The target was a bacterial N-acetyltransferase.

Target sequence: MSYHITLTTTRLTLRPPRPGDEDDLFALHGDPEVMRYFSEPAWTDPERPARQIAEDAAAFAAREAFRFAIVLNETGRQIGNCVLCRLHWTNRRGEVGYALNRAHWGKGYMNEALAVLLEFAFVELDLHRLEADIDPRNTASTGALERLGFQREGLLRERWIVGGEVCDSLMYGLLRREWQELAPRRQR

Starting nanobody, numbered sequentially: DVQLVESGGGLVQAGGSLRLSCAASGFTISDYNTYWGRQAPGKGREWVSDISKYEGGTYYASSVKGRFTISRDNAKNTLYLQMNNLKPEDTALYYCVKGGDYFLRGSQDVWGQGTQVTVSS

The predicted pose of the binder on its target:
Amino acid sequence: MSYHITLTTTRLTLRPPRPGDEDDLFALHGDPEVMRYFSEPAWTDPERPARQIAEDAAAFAAREAFRFAIVLNETGRQIGNCVLCRLHWTNRRGEVGYALNRAHWGKGYMNEALAVLLEFAFVELDLHRLEADIDPRNTASTGALERLGFQREGLLRERWIVGGEVCDSLMYGLLRREWQELAPRRQR
Amino acid sequence: DVQLVESGGGLVQAGGSLRLSCAASGFTISDYNTYWGRQAPGKGREWVSDISKYEGGTYYASSVKGRFTISRDNAKNTLYLQMNNLKPEDTALYYCVKGGDYFLRGSQDVWGQGTQVTVSS
């Protein structure tokens, strides 16, 4: 049973990952600046994109995690991805993550993509709460989340060790009710 | 705590077959994506084949598709790789890997110590 959904914005299409995405995905995750605050270093294995596509497709079909390829409508090329993961159906919560190709930073694409991902999460999946785990040094991410209405909820000291680097987590949360209160502003 | 112990490697002539095993402990193998990776002499590590935690879906790198078969036995907490029609370019140290999370922040892959496969021409 294959679960398939496509989300659209003015400039972007968010769709399930598919064969053929490998080069764009490698360009995205092979960039150390993009991967600076990720749980793994920038990719060097030429088969790593194929593994990611396979694992994401399986999770998507099982409705256990939804990683969308972010495709720029103008070019048809993938410029990023965003994910809704760590789903807990009984408590109706999930976690968001994202990455954007460095050539496309500073143009509002990530906020545009995340806005439609939040609608998917709260409306299609009927979630109650979304979370994000952000390195406090990643001020672009903290800014993006706060613009979308996420609130800082705590600092978890030394939560991750990545390539020998000890990293804190700044935890963010967004409740369905809080998201709904912001919706009239987005309609304008 | 988490241990991955590979076995079944060896020397084999081109065209031959080997079956690798990976005994996992410290975690339930069906709760994670698990995979085989390999490292040829003088090269970086590469992904070979994956078995999904979701209903056991299987995936293969293009270089091994049709020749290798990944499987697992959940009761024995063991991952397998059946390698047929082996080629000299399959010579590598083969690793069993507990897959990490998909996320921006999450757990990393955990690699075993590896088992050597050598394919003579």
């Amino acid at each position: 049973m294959s679960y398939h959904i496509t989300l659209t914005t003015t400039r972007l299409t968010l769709r399930p990952p598919r064969p053929g995405d490998e080069d764009d995905l490698f360009a995205l995750h092979g960039d150390p600046e993009v991967m600076r605050y990720f749980s793994e270093p920038a990719w060097t294995d030429p088969e790593r994109p194929a593994r990611q596509i396979a694992e994401d497709a399986a999770a998507f079909a099982a409705r256990e995690a939804f990683r969308f390829a972010i495709v720029l409508n103008e070019t048809g090329r993938q410029i990023g991805n965003c994910v809704l993961c760590r789903l807990h159906w009984t408590n109706r919560r999930g976690e968001v993550g994202y990455a954007l190709n460095r050539a496309h930073w500073g143009k509002g694409y990530m906020n545009e993509a995340l806005a439609v991902l939040l609608e998917f999460a709260f409306v299609e999946l009927d979630l109650h709460r979304l979370e994000a785990d952000i390195d406090p040094r990643n001020t672009a991410s903290t800014g993006a989340l706060e613009r979308l209405g996420f609130q800082r909820e705590g600092l978890l000291r030394e939560r991750w060790i990545v390539g020998g680097e000890v990293c804190d987590s700044l935890m963010y949360g967004l409740l369905r009710r809080e998201w709904q209160e912001l919706a009239p502003r987005r309609q304008r | 705590d988490v241990q991955l112990v590979e076995s079944g490697g060896g020397l084999v002539q081109a065209g031959g077959s080997l079956r690798l095993s990976c005994a996992a402990s410290g975690f339930t193998i069906s709760d994670y994506n698990t995979y085989w990776g390999r490292q040829a002499p003088g090269k970086g590590r590469e992904w070979v084949s994956d078995i999904s935690k979701y209903e056991g879906g299987t995936y293969y790198a293009s270089s091994v598709k049709g020749r290798f078969t990944i499987s697992r036995d959940n009761a024995k907490n063991t991952l397998y790789l059946q390698m047929n029609n082996l080629k000299p370019e399959d010579t590598a140290l083969y690793y069993c890997v507990k897959g990490g999370d998909y996320f921006l922040r999450g757990s990393q892959d955990v690699w075993g110590q590896g088992t050597q496969v050598t394919v003579s021409s």

All structures and outcomes described here were computed, and none was measured.

The first mutant combined F103L and Q108F in CDR3 of the starting nanobody, the initial parent. F103 had rested against target C85 and R86, and Q108 had hydrogen-bonded to the target backbone at S39 and I161. With both substitutions in place, predicted binding was about as before, and the parent was kept. The pose shifted: L103 met target H29, F38, E40, W43, Q52 and R67, F108 met target S39, W160 and V162, and binder Y35 left target R51. The new contacts may have offset those lost.

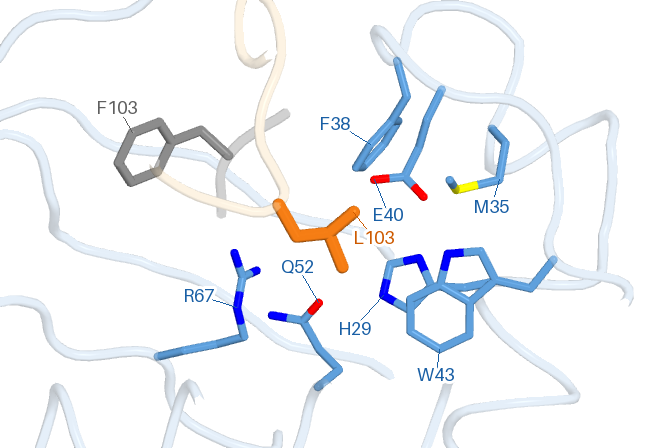
F103L with target residues including F38, W43 and R67 (old side chain gray, new side chain orange, target blue). Each close-up shows one of several predicted models, with close polar atoms joined by dashes; only those that persist from model to model count as bonds in the text.

Y102N and G106E altered a tyrosine that lay against target E55 and a glycine, whose backbones hydrogen-bonded to target R67 and S39, respectively. This mutant was predicted to bind far less tightly than the parent. No reliable pose emerged; either losing the aromatic ring or adding a charged side chain at the glycine could have been responsible.

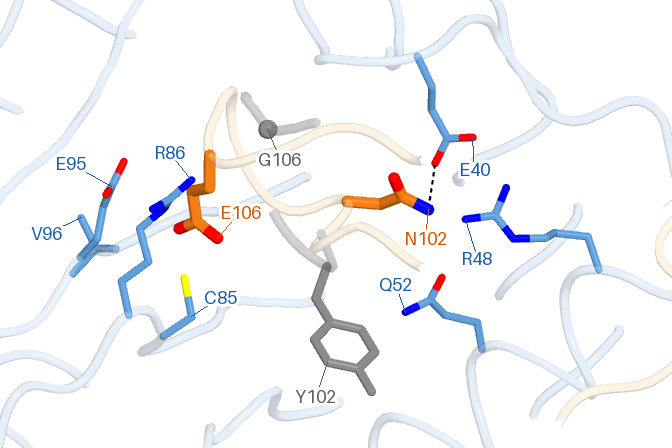
Y102N and G106E with target residues including E40, Q52 and R86.

L104F replaced a leucine that contacted target F38 and G97 and shared a backbone hydrogen bond with target S39. The predicted change in binding was a large decrease. The nanobody could not be placed with confidence, suggesting that this site had too little room for a rigid ring.

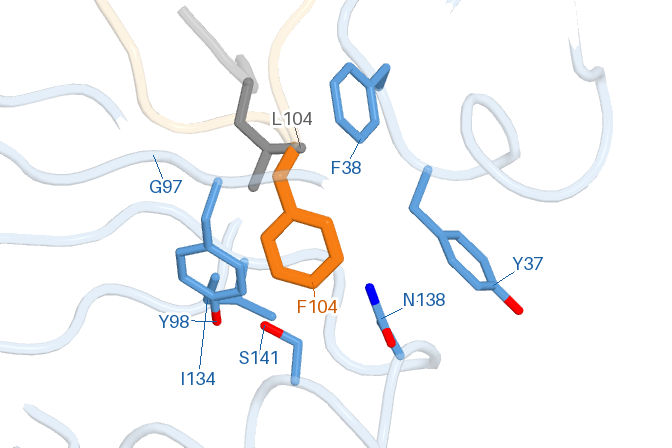
L104F with target residues including Y37, F38, G97 and Y98.

F103R and Q108A removed the ring beside target C85 and R86 and the amide bonded to target S39 and I161. Relative to the parent, computed binding was much weaker, and the pose was uncertain. A positive charge near target R86 and the loss of the glutamine hydrogen bonds were both plausible causes.

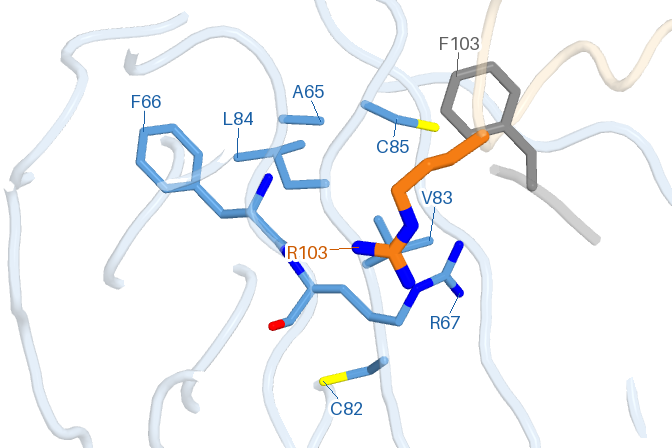
F103R laid onto the parent pose, with target residues including R67, V83 and C85.

Y54M changed a CDR2 tyrosine lying across target A58, A59, A62 and E64, while S107V changed a serine that only grazed target R86 and W160. Once both were introduced, the nanobody was expected to bind much more loosely. Its contacts could not be assigned. Methionine may have covered the alanine-rich helix less well than a flat ring, or valine may have suited the CDR3 loop poorly.

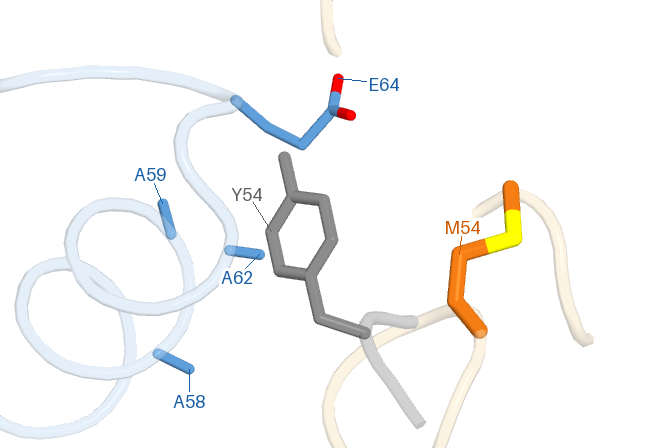
Y54M laid onto the parent pose, with target A58, A59, A62 and E64.

R105F replaced an arginine that formed a salt bridge with target D133, contacted D135 and W160, and hydrogen-bonded to the D168 backbone. With R105F, the modelled nanobody appeared to bind far less tightly and had no dependable pose. Phenylalanine offered neither positive charge nor side-chain hydrogen bonds, which this acidic patch probably required.

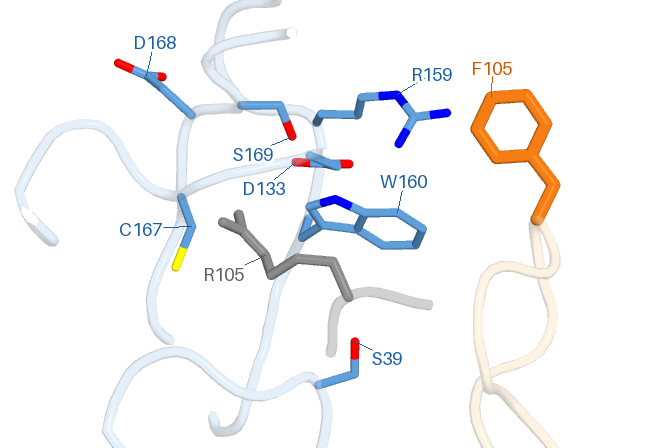
R105F laid onto the parent pose, with target residues including D133, W160 and D168.

S52R, at a CDR2 serine in marginal contact with target A58, was paired with G106I, at the glycine bonded to target S39. Predicted affinity decreased sharply, and no clear binding mode remained. A branched side chain at 106 might have crowded the loop, although the added arginine could also have contributed.

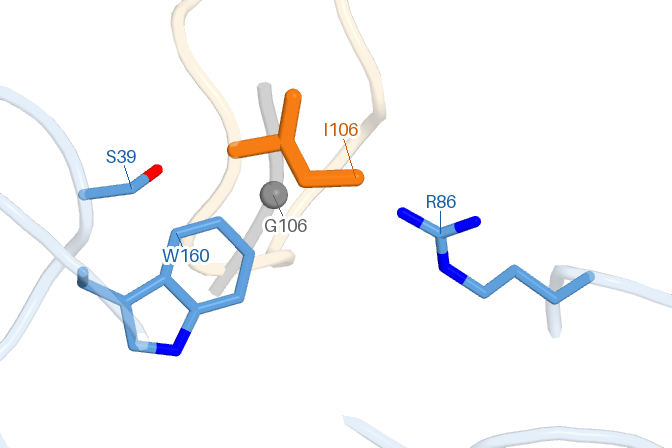
G106I with target S39, R86 and W160.

Y59G and F103V removed aromatic rings that lay against target A54 and against target C85 and R86, respectively. Compared with the parent, this mutant was a far weaker binder in the prediction. Its placement was unresolved. Glycine may have cost CDR2 both packing and rigidity, or the β-branched valine may have distorted CDR3.

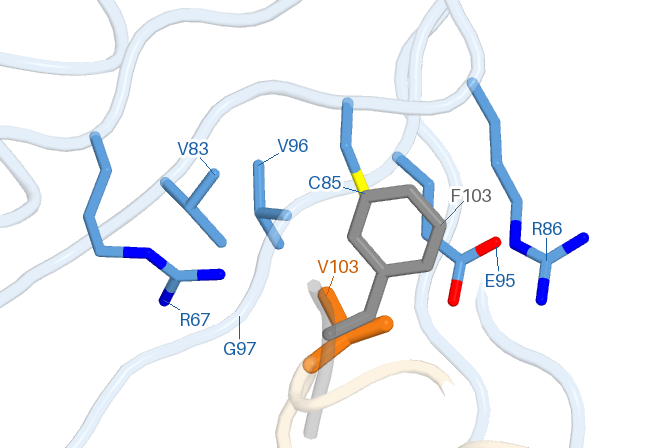
F103V with target residues including V83, C85 and R86.

S107D put a carboxylate on the position that brushed target R86 and W160. Once it was introduced, the nanobody was predicted to bind more tightly, and this mutant became the parent. D107 made only the same glancing contacts, so these did not explain the gain. Longer-range attraction to target R86 was one possibility.

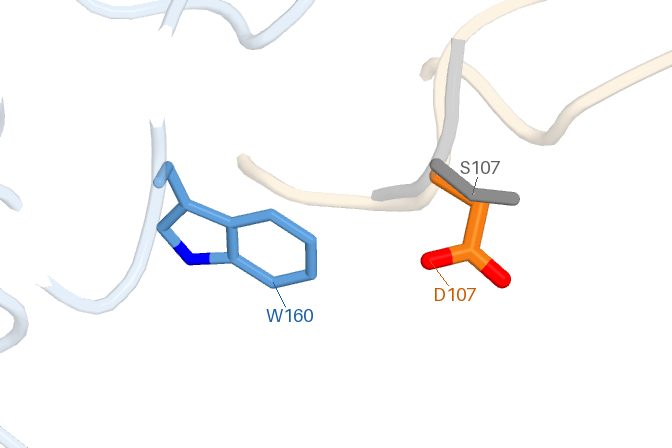
S107D with target W160.

L104T and G106Y changed the leucine, now against target F38, G97 and Y98, and the nearby glycine; both backbones had bonded to target S39. With this pair, computed binding appeared much less tight than that of the S107D parent. No trustworthy pose was obtained. Reduced hydrophobic surface at 104 or added bulk at 106 could have unseated the loop.

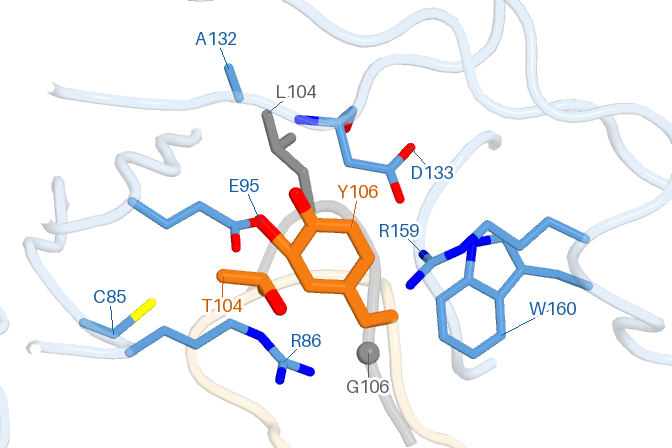
L104T and G106Y with target residues including R86, D133 and W160.

Y35L replaced a CDR1 tyrosine that lay against target R51 and hydrogen-bonded to it, and F103G removed the side chain contacting target V83, C85 and R86. The predicted change in binding was an increase, and both substitutions joined S107D in the parent. L35 still contacted target R51, whereas G103 scarcely reached the target. Binder L104 moved onto target V83 and C85, giving up F38 and the hydrogen bond to S39. Glycine may have let the leucine take over the vacated surface, but neither substitution was tested alone.

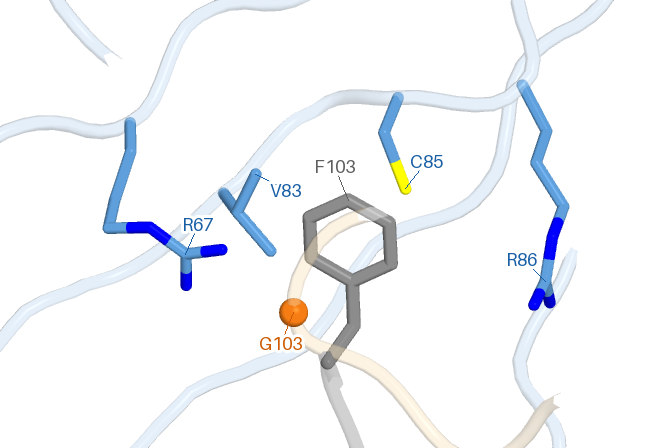
F103G with target R67, V83, C85 and R86.

Q108S shortened the glutamine that rested on target S39 and bonded to the S39 and I161 backbone. Against the new parent, modelled binding was far weaker. S108 held no persistent contact, presumably because serine could not span the gap. Elsewhere, binder N33, L35 and W47 lost interactions with target E55, R51 and D45, respectively, while binder K53 and Y54 gained polar contacts with target E64, suggesting a wider rearrangement.

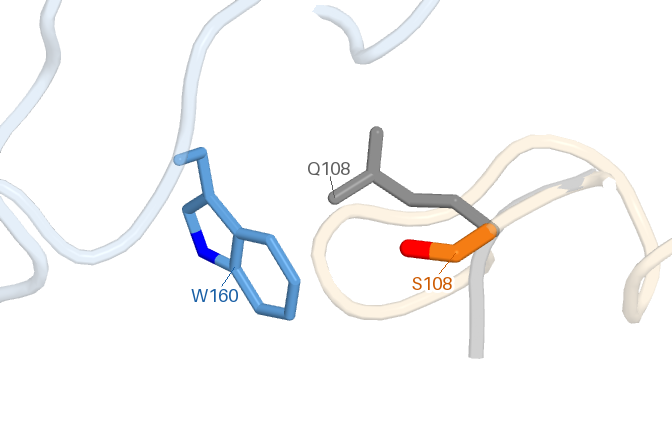
Q108S with target W160, the parent binder laid onto the new pose.

D107S restored serine at the position skimming target W160, and Q108P removed the amide bonded to target S39 and I161. Once both were made, the nanobody was expected to bind far more loosely. S107 remained peripheral and P108 had no stable target contact. Binder L104 returned from target V83 and C85 to F38, S39 and Y98, and binder D50 lost a salt bridge to target R51. The missing glutamine probably mattered, although the reversion and the rigidity of proline may have added to the loss.

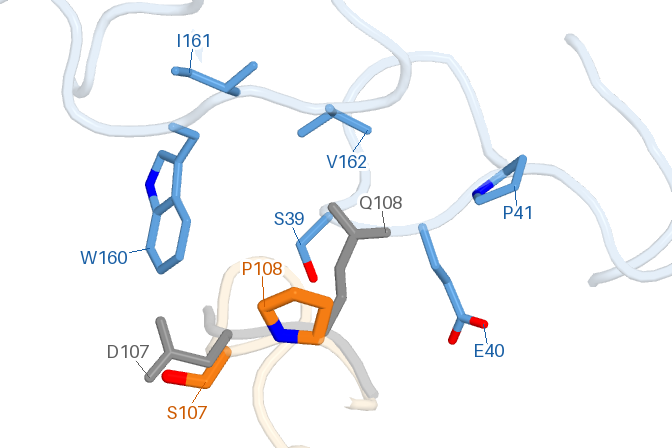
D107S and Q108P with target residues including S39, W160 and I161.

N33L altered a CDR1 asparagine adjoining target E55, and Y102F removed the hydroxyl from a tyrosine that now hydrogen-bonded to target D56 and lay against R67. With these substitutions, the nanobody was predicted to bind much less tightly, and its pose was poorly defined. Both removed polar groups facing acidic residues, which may have been the cause.

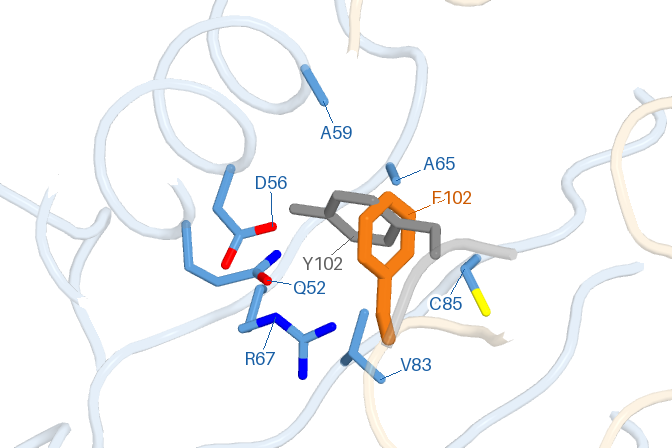
Y102F with target residues including Q52, D56 and R67.

G100Y added a ring to a CDR3 glycine that only just reached target R51. Computed affinity showed a large decrease. Y100 found no lasting partner, and binder N33, L35 and W47 lost the same interactions as with Q108S, despite gains at target E64. The bulk, or the loss of glycine flexibility, may have displaced the nanobody.

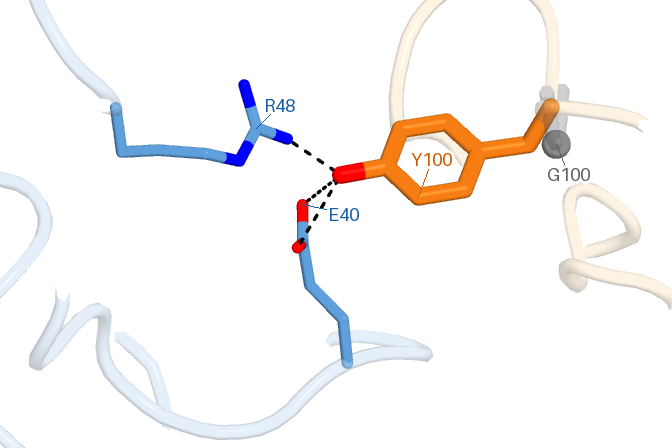
G100Y with target E40 and R48.

The best design overall carried Y35L, F103G and S107D. It had a confidently modelled interface and was predicted to bind far more tightly than the starting nanobody.

Final sequence: DVQLVESGGGLVQAGGSLRLSCAASGFTISDYNTLWGRQAPGKGREWVSDISKYEGGTYYASSVKGRFTISRDNAKNTLYLQMNNLKPEDTALYYCVKGGDYGLRGDQDVWGQGTQVTVSS

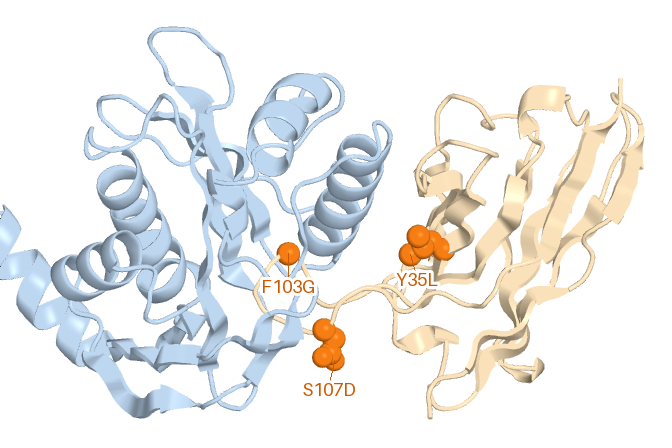
The final complex, with the target pale blue, the binder pale orange and the side chains that differ from the start as orange spheres.

For this target, the predictions favored a CDR3 with arginine at 105 against target D133 and D135, leucine at 104 on target V83, C85 and G97, and glutamine at 108 reaching the target backbone at S39 and I161. Single substitutions supported each of these choices. Paired substitutions, which were less conclusive, pointed to glycine at 106, polar groups at 33 and 102 facing target E55 and D56, and tyrosines at 54 and 59 along the alanine-rich helix. Binder W47 against target E47, A50 and R51, and salt bridges from binder D101 and D109 to target R86 and R51, also belonged to the interface but were never varied.

Predicted binding benefited from aspartate at 107 and from leucine at 35 combined with glycine at 103. It suffered from the aromatic side chains tried at 100, 104 and 105, from serine at 108, and from every pair that gave position 106 a side chain.